Student: The target is a pyrimidine dimer DNA glycosylase/endonuclease from unclassified Caudoviricetes, or possibly one domain of it: MNIFVTHMSPVLAARNLDNLRLNKMVVETAQLLCTAHHLKKGSRAKVIYKPTHQNHPCAVWVRESFGNYNWAYRHFAALAAEFESRNGKVHKTWADLKDVLEKVPKGITNVARTPFPNCTPHKDMELIEAYRLTMTEKWQADVEAGRTPKWGERLTPPF

The starting design is a 65-residue minibinder: TREQILEVLSRFTDENAEDALFTVAIVAENSEGSGIEPFTLLDALVILREEAESIAMFGDDEDFR

Predicted complex (target, then binder):
Amino acid sequence: MNIFVTHMSPVLAARNLDNLRLNKMVVETAQLLCTAHHLKKGSRAKVIYKPTHQNHPCAVWVRESFGNYNWAYRHFAALAAEFESRNGKVHKTWADLKDVLEKVPKGITNVARTPFPNCTPHKDMELIEAYRLTMTEKWQADVEAGRTPKWGERLTPPF
Amino acid sequence: TREQILEVLSRFTDENAEDALFTVAIVAENSEGSGIEPFTLLDALVILREEAESIAMFGDDEDFR
Repeated sequence: MNIFVTHMSPVLAARNLDNLRLNKMVVETAQLLCTAHHLKKGSRAKVIYKPTHQNHPCAVWVRESFGNYNWAYRHFAALAAEFESRNGKVHKTWADLKDVLEKVPKGITNVARTPFPNCTPHKDMELIEAYRLTMTEKWQADVEAGRTPKWGERLTPPF
Repeated sequence: TREQILEVLSRFTDENAEDALFTVAIVAENSEGSGIEPFTLLDALVILREEAESIAMFGDDEDFR
């Protein structure tokens, strides 16, 4: 349940993901945003996913400030756009949730983005390096398990 | 393999297994009909292993409280 901050741009971070993680992260980023709605006086619409991973550092970060929530929503939108580009179809999670999640929960503090949490095993390096190494390790593990990671038509791997 | 599946599932309680399978089901649904990349058992195992690692590192909602 990580936001994979392989770039400070939410769009470029989304474009770096392999096809499986791209699909998964549309869902999981939506879960982070939905959890913020549950905990911070947000929407109670039926379409909102149940709260999950409430104490995960990324989930805490998303609901910590207005700037954090907006970055995460931009990432969610970018993930969904990239998914549509690669697959020729709209992700159902985006179709269902895009409008309701665009509204920042009223209970979130109206302040700027705070530093991203390092949710990787690599606590001693720069944030972006830590996430890039983590993704590289995940892609190596995929190959060892007999799965070849793919990025649609983009160059592989991006870093 | 069957042994890899059983190993991964052994990392979950019944409740947090349902949460992990929610994500798998939605990912699988969105993989179908694309025609580019069918959803495989190996894909499901990747998702489940990543969820188990997250729980081990950061805890379950219930365990953390």

Where do they meet?

Tutor: The binder's second helix lies against target Asn23, Val27, Tyr49, Lys50 and the stretch from Lys89 to Lys92. Its third helix covers target Leu20, His53 and His56, and meets the positive charges of Arg21, Lys24, Lys138 and Arg147. All structures and changes in binding here are computed, not measured.

Student: Each round is compared with the incumbent, the best design so far. What do the binder replacements Thr23Ile, Leu42Glu and Arg65Trp do?

Tutor: The modelled interaction gets stronger, and all three are carried forward. Thr23, in the second helix, only grazes the target, whereas the larger, nonpolar isoleucine packs against target Glu28 and Gln31. Glu42, in the third helix, rests on target Arg147 as leucine does, but brings a complementary charge. Neither residue at the binder's tip, position 65, makes a lasting contact. This round alone cannot divide the credit.

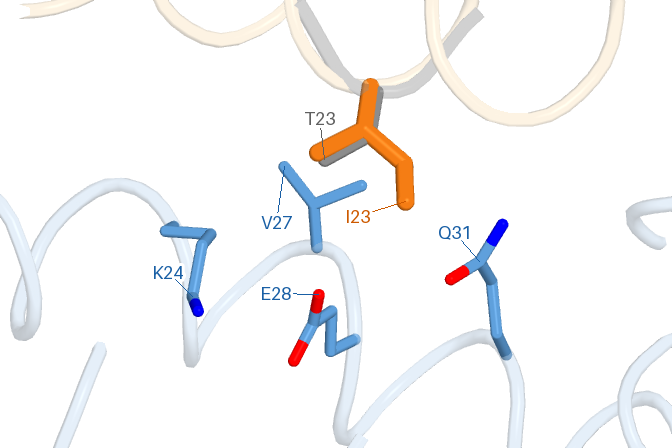
Thr23Ile beside target Lys24, Val27, Glu28 and Gln31, with the old side chain gray, the new one orange and target residues blue. Throughout, dashed lines are the polar contacts of just the one model drawn; the discussion ignores those that don't recur across predictions.

Student: What about Ile23Met, Phe39Ile and Ile47Tyr?

Tutor: The modelled interface deteriorates, so the incumbent stays. Met23 packs on target Lys24, Val27 and Glu28 but leaves Gln31. Loop position 39 gives up a faint touch on target Leu20. Tyr47 keeps isoleucine's packing on target Leu20 and Lys24 and adds a hydrogen bond to the Leu20 backbone. However, binder Val27 loses its backbone hydrogen bond to target Asn23, and binder Asp43 its salt bridge to target Arg147. The longer side chains may disturb the fit nearby.

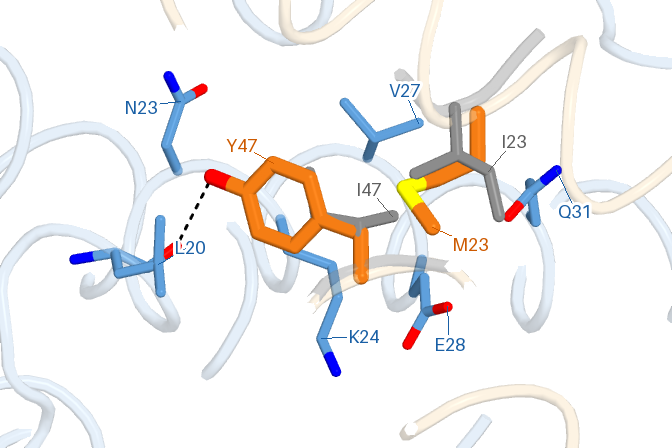
Ile23Met and Ile47Tyr with target Leu20, Asn23, Lys24, Val27, Glu28 and Gln31.

Student: And Ile23Asn, Glu29Met and Glu42Phe?

Tutor: The modelled interaction gets weaker, and none is kept. Asn23 trades packing for a hydrogen bond to target Gln31. Met29, in the second helix, still touches target Lys92, but without glutamate's salt bridge there or the backbone hydrogen bond to target Lys89. Phe42 spreads across target Asp142, Ala145 and Arg147. Removing acids beside positive residues is a plausible cost, though no replacement is isolated.

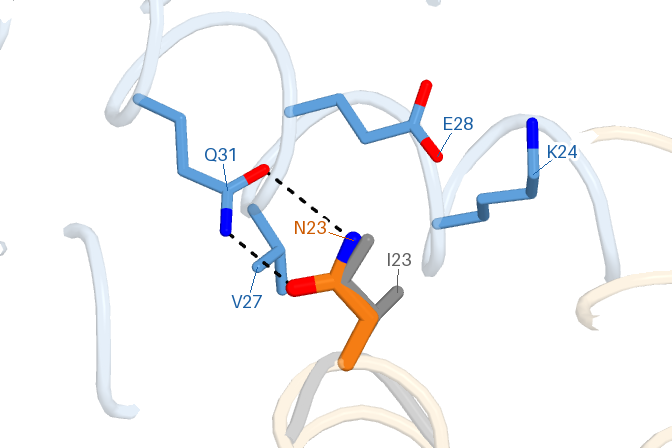
Ile23Asn near target Lys24, Val27, Glu28 and Gln31.

Student: What does Ile36Thr do alone?

Tutor: The modelled interface is essentially unchanged, and Ile36 stays. In the loop between the second and third helices, isoleucine packs on target Asn87 and Lys89, while threonine hydrogen-bonds to Asn87. The polar contact seems to be a fair exchange for the packing.

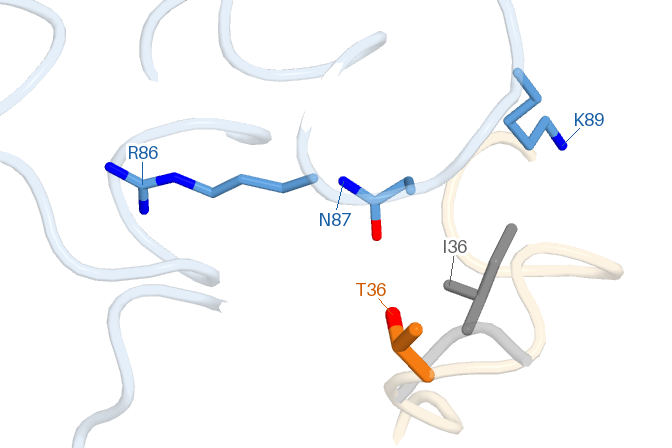
Ile36Thr beside target Arg86, Asn87 and Lys89.

Student: How about Ser54His with Glu62Asp?

Tutor: The modelled interaction holds about level, so neither is adopted. Ser54, in the third helix, just brushes target Met1, His53 and His56, and histidine's ring packs against them. Position 62 in the tail has no stable contact either way, while binder Asp61 loses its packing on target His53. Extra contact does not automatically bring a predicted gain.

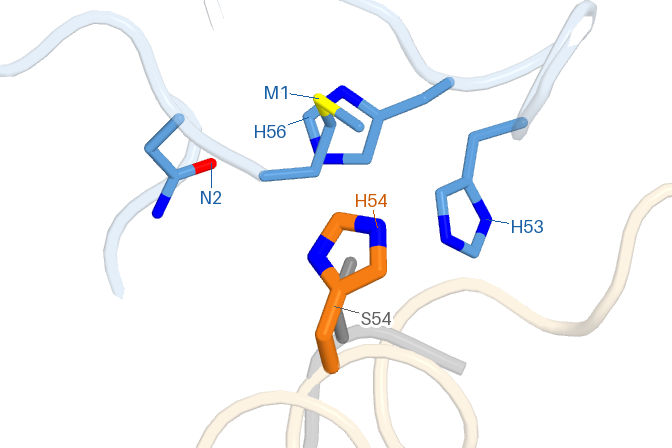
Ser54His among target Met1, Asn2, His53 and His56.

Student: What happens with Ile47Lys and Met57Val?

Tutor: The modelled interface deteriorates sharply, and both are dropped. In the incumbent's third helix, Ile47 packs on target Leu20 and Lys24, and Met57 on target Pro121. The variant cannot be placed reliably, so its contacts are unknown. A lysine might be repelled by target Arg21 and Lys24, and valine might be too short to reach the proline.

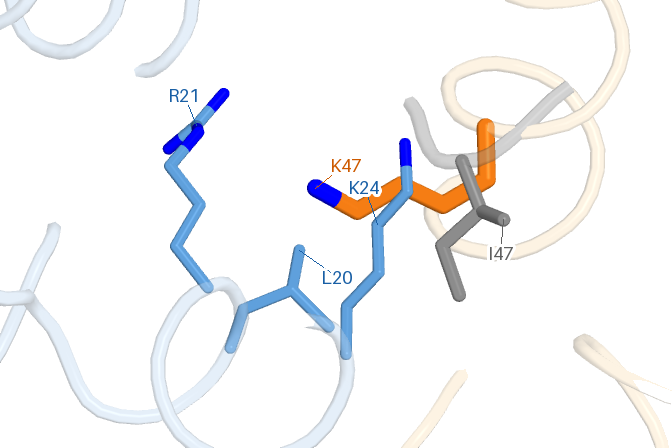
Ile47Lys with target Leu20, Arg21 and Lys24.

Student: What comes of Asp19Thr and Glu51His?

Tutor: The modelled interface improves, and both join the incumbent. Glu51, in the third helix, sits close to target Glu28, another negative charge. Histidine removes that pairing, keeps the hydrogen bond to target His53 and packs against it, so relief of repulsion is a reasonable inference. In the second helix, Thr19 gives up aspartate's salt bridge to target Lys50 and packs on target Thr52, while binder Glu18 takes over the bridge. Binder Glu53 also gains a salt bridge to target Lys138. Either replacement could be responsible.

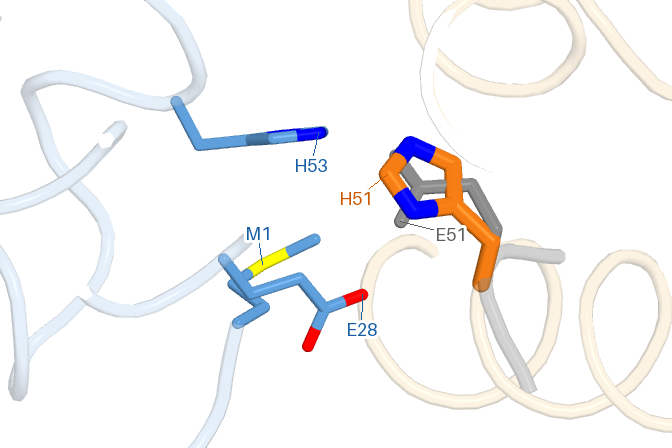
Glu51His near target Met1, Glu28 and His53.

Student: And Glu32Asp, Asp43Asn and Asp61Glu?

Tutor: There is no appreciable change in the modelled interaction, and the incumbent stands. Loop position 32 keeps its backbone hydrogen bond to target Lys89, and position 61 skims target Asn55 with either acid. Neutral Asn43 still packs on target Leu20 but loses the salt bridge to target Arg147. That bridge may be dispensable, or new packing by binder Ile36 and Glu37 on target Asn19 may compensate.

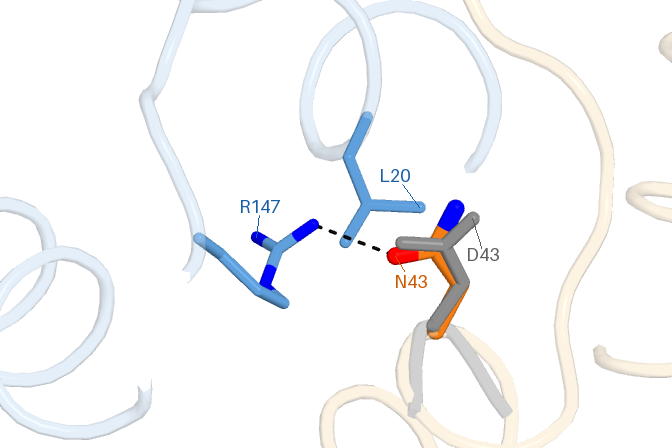
Asp43Asn with target Leu20 and Arg147.

Student: What about Phe22Glu and Arg49Gln?

Tutor: This pair makes the modelled interaction stronger and is carried forward. Phe22, in the second helix, packs on target Tyr49; glutamate instead forms a salt bridge with target Lys50, replacing the one from binder Glu18. Position 49 in the third helix has no persistent contact before or after. Both replacements make the binder more negative, which may suit this lysine- and arginine-rich site, but their effects are not separated.

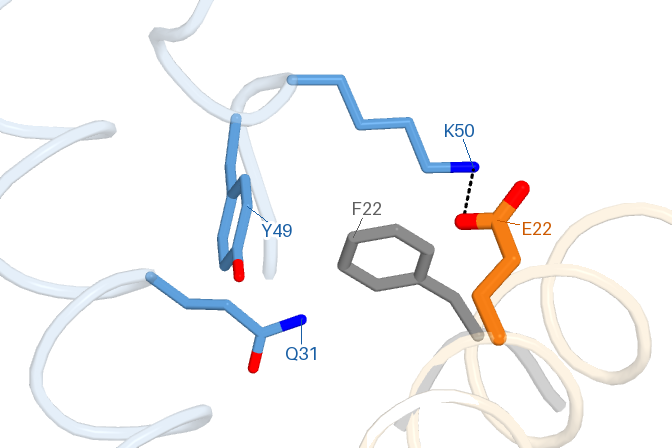
Phe22Glu beside target Gln31, Tyr49 and Lys50.

Student: What does Glu29Tyr do?

Tutor: The modelled interaction gets much weaker, so Glu29 stays. Tyrosine still packs on target Lys92, but the backbone hydrogen bond to target Lys89 disappears, as does binder Ile36's packing on that lysine. An acid probably suits these positive neighbors better than a bulky neutral ring.

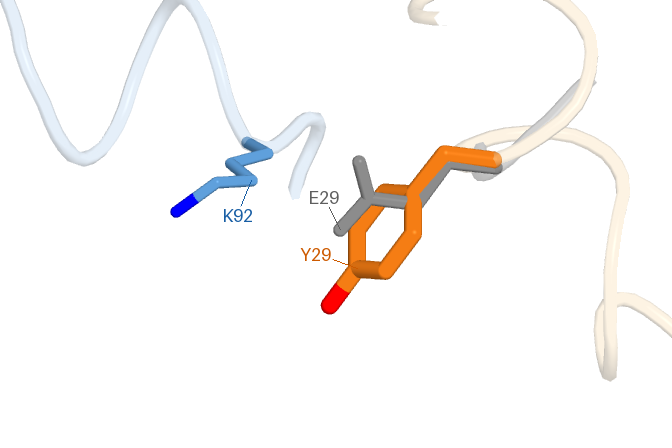
Glu29Tyr next to target Lys92.

Student: And Glu42Leu, which restores the starting residue?

Tutor: The modelled interface deteriorates greatly, and glutamate is retained. Both side chains pack on target Arg147, but only glutamate forms a salt bridge with it. Binder Asp43 picks up a bridge to that arginine, evidently without making up the loss, and binder Glu29 and Ile36 lose contact with target Lys89. This isolated reversal suggests that Leu42Glu contributes to the first round's gain.

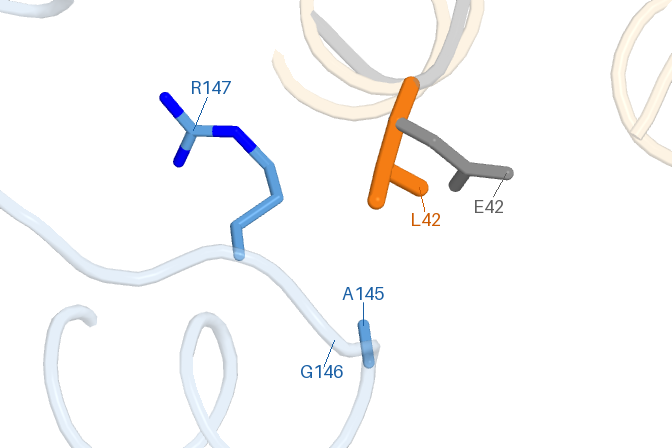
Glu42Leu with target Ala145, Gly146 and Arg147.

Student: How does the reversal Trp65Arg fare?

Tutor: The modelled interface improves, and Arg65 returns to the incumbent. Tryptophan has no lasting contact and arginine only brushes target Asn55, so the local contacts do not explain the gain. Elsewhere, binder Glu18 regains its bridge to target Lys50 and binder Ile23 packs on target Val27, while binder Glu42 loses its packing on target Arg147. Tryptophan may simply have been a passenger in the first round.

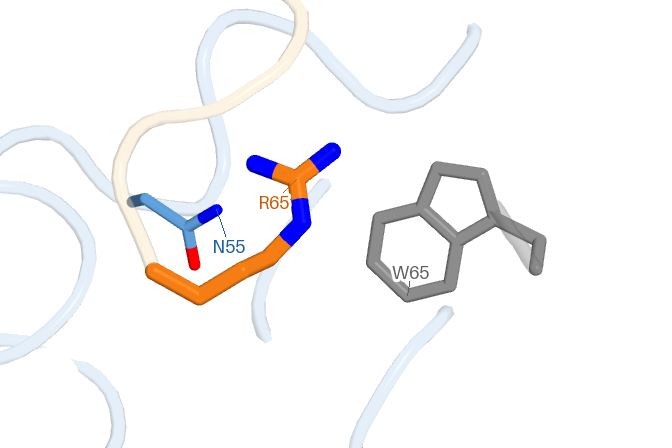
Trp65Arg near target Asn55, with the old binder laid onto the new pose.

Student: What do Glu37Asp and Ile55Thr do?

Tutor: They leave the modelled interaction far weaker and are discarded. Loop residue Glu37 hydrogen-bonds to target Asn19 and forms a salt bridge with target Lys150; the shorter aspartate keeps the bridge but not the hydrogen bond. In the third helix, Thr55 swaps isoleucine's packing on target His53 for a hydrogen bond, while binder His51 loses its own bond to that histidine. Shorter reach, competition for His53 or both could be the cause.

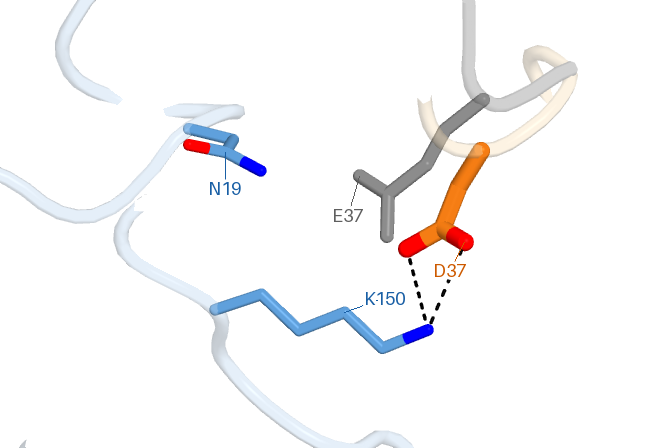
Glu37Asp with target Asn19 and Lys150.

Student: How about Glu18Pro with Glu29Arg?

Tutor: The modelled interface deteriorates, leaving the incumbent in place. Pro18 loses the salt bridge to target Lys50, and proline can also strain a helix. Arg29 keeps the backbone hydrogen bond to target Lys89 but no longer packs on target Lys92, perhaps because like charges repel. The blame cannot be apportioned.

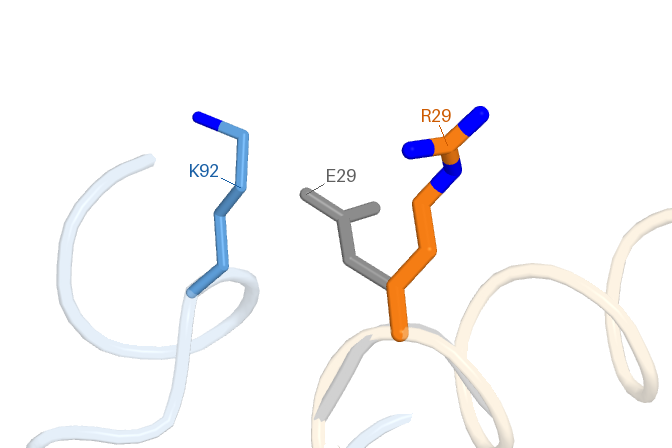
Glu29Arg beside target Lys92.

Student: And Glu53Lys?

Tutor: The modelled interaction gets weaker, so Glu53 stays. From the third helix, glutamate forms a salt bridge with target Lys138, whereas lysine finds no stable partner. Binder Met57 also loses its packing on target Pro121. Reversing the charge likely turns an attraction into a repulsion.

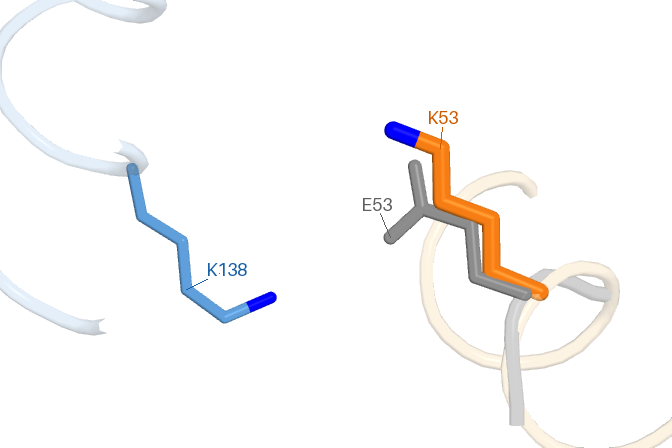
Glu53Lys near target Lys138.

Student: What about Glu29Arg, Glu50Leu and Ile55Val?

Tutor: The modelled interface deteriorates severely, and none is kept. Glu50, in the third helix, forms salt bridges with target Arg21, Lys24 and Lys138; leucine packs on the same residues but cannot balance their charge. Arg29 again loses the packing on target Lys92, while Val55 still touches target His53. Losing Glu50 is a likely cause, although it is not tested alone.

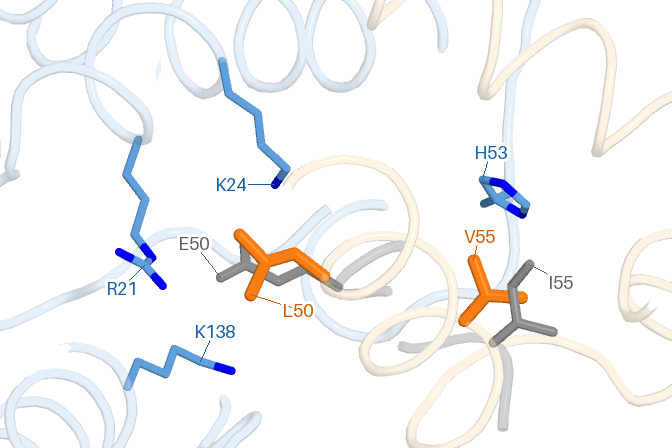
Glu50Leu and Ile55Val with target Arg21, Lys24, His53 and Lys138.

Student: Which design is best overall?

Tutor: The incumbent from round twelve, carrying Asp19Thr, Phe22Glu, Thr23Ile, Leu42Glu, Arg49Gln and Glu51His. Its modelled interaction is much stronger than the starting design's, and its interface is predicted with confidence: TREQILEVLSRFTDENAETALEIVAIVAENSEGSGIEPFTLEDALVILQEHAESIAMFGDDEDFR

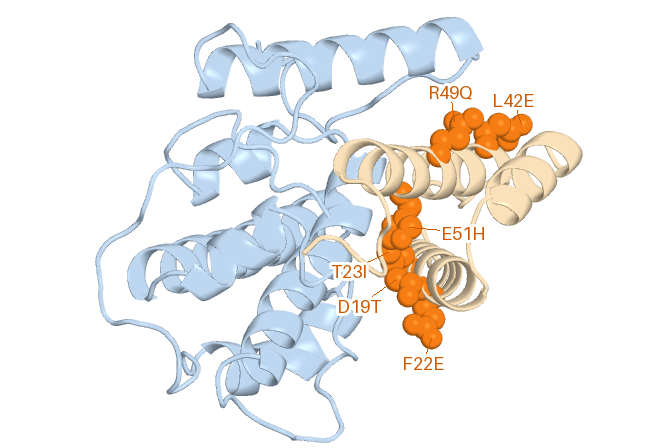
The whole final complex, with the target pale blue, the binder pale orange and side chains that differ from the start as orange spheres.

Student: So what does this target want from a binder?

Tutor: Above all, the predictions favor acids facing its positive residues. Single replacements support binder Glu29 near target Lys89 and Lys92, binder Glu53 at target Lys138, and binder Glu42 near target Arg147, although that last contact is not steady in the final model. Combined replacements point to binder Glu50 among target Arg21, Lys24 and Lys138, binder Glu18 and Glu22 at target Lys50, and binder Glu37 between target Asn19 and Lys150.

Also on combined evidence, they favor nonpolar packing: binder Ile23 on target Val27 and Gln31, binder Ile47 on target Leu20 and Lys24, binder Ile55 on target His53, and binder Met57 on target Pro121. Binder positions 36, 43 and 54 look more tolerant.

They disfavor trading the key glutamates for hydrophobic or positive side chains, and leaving tryptophan at the binder's tip. An acid is probably also best avoided at binder position 51, where target Glu28 lies close and the predictions lean toward histidine.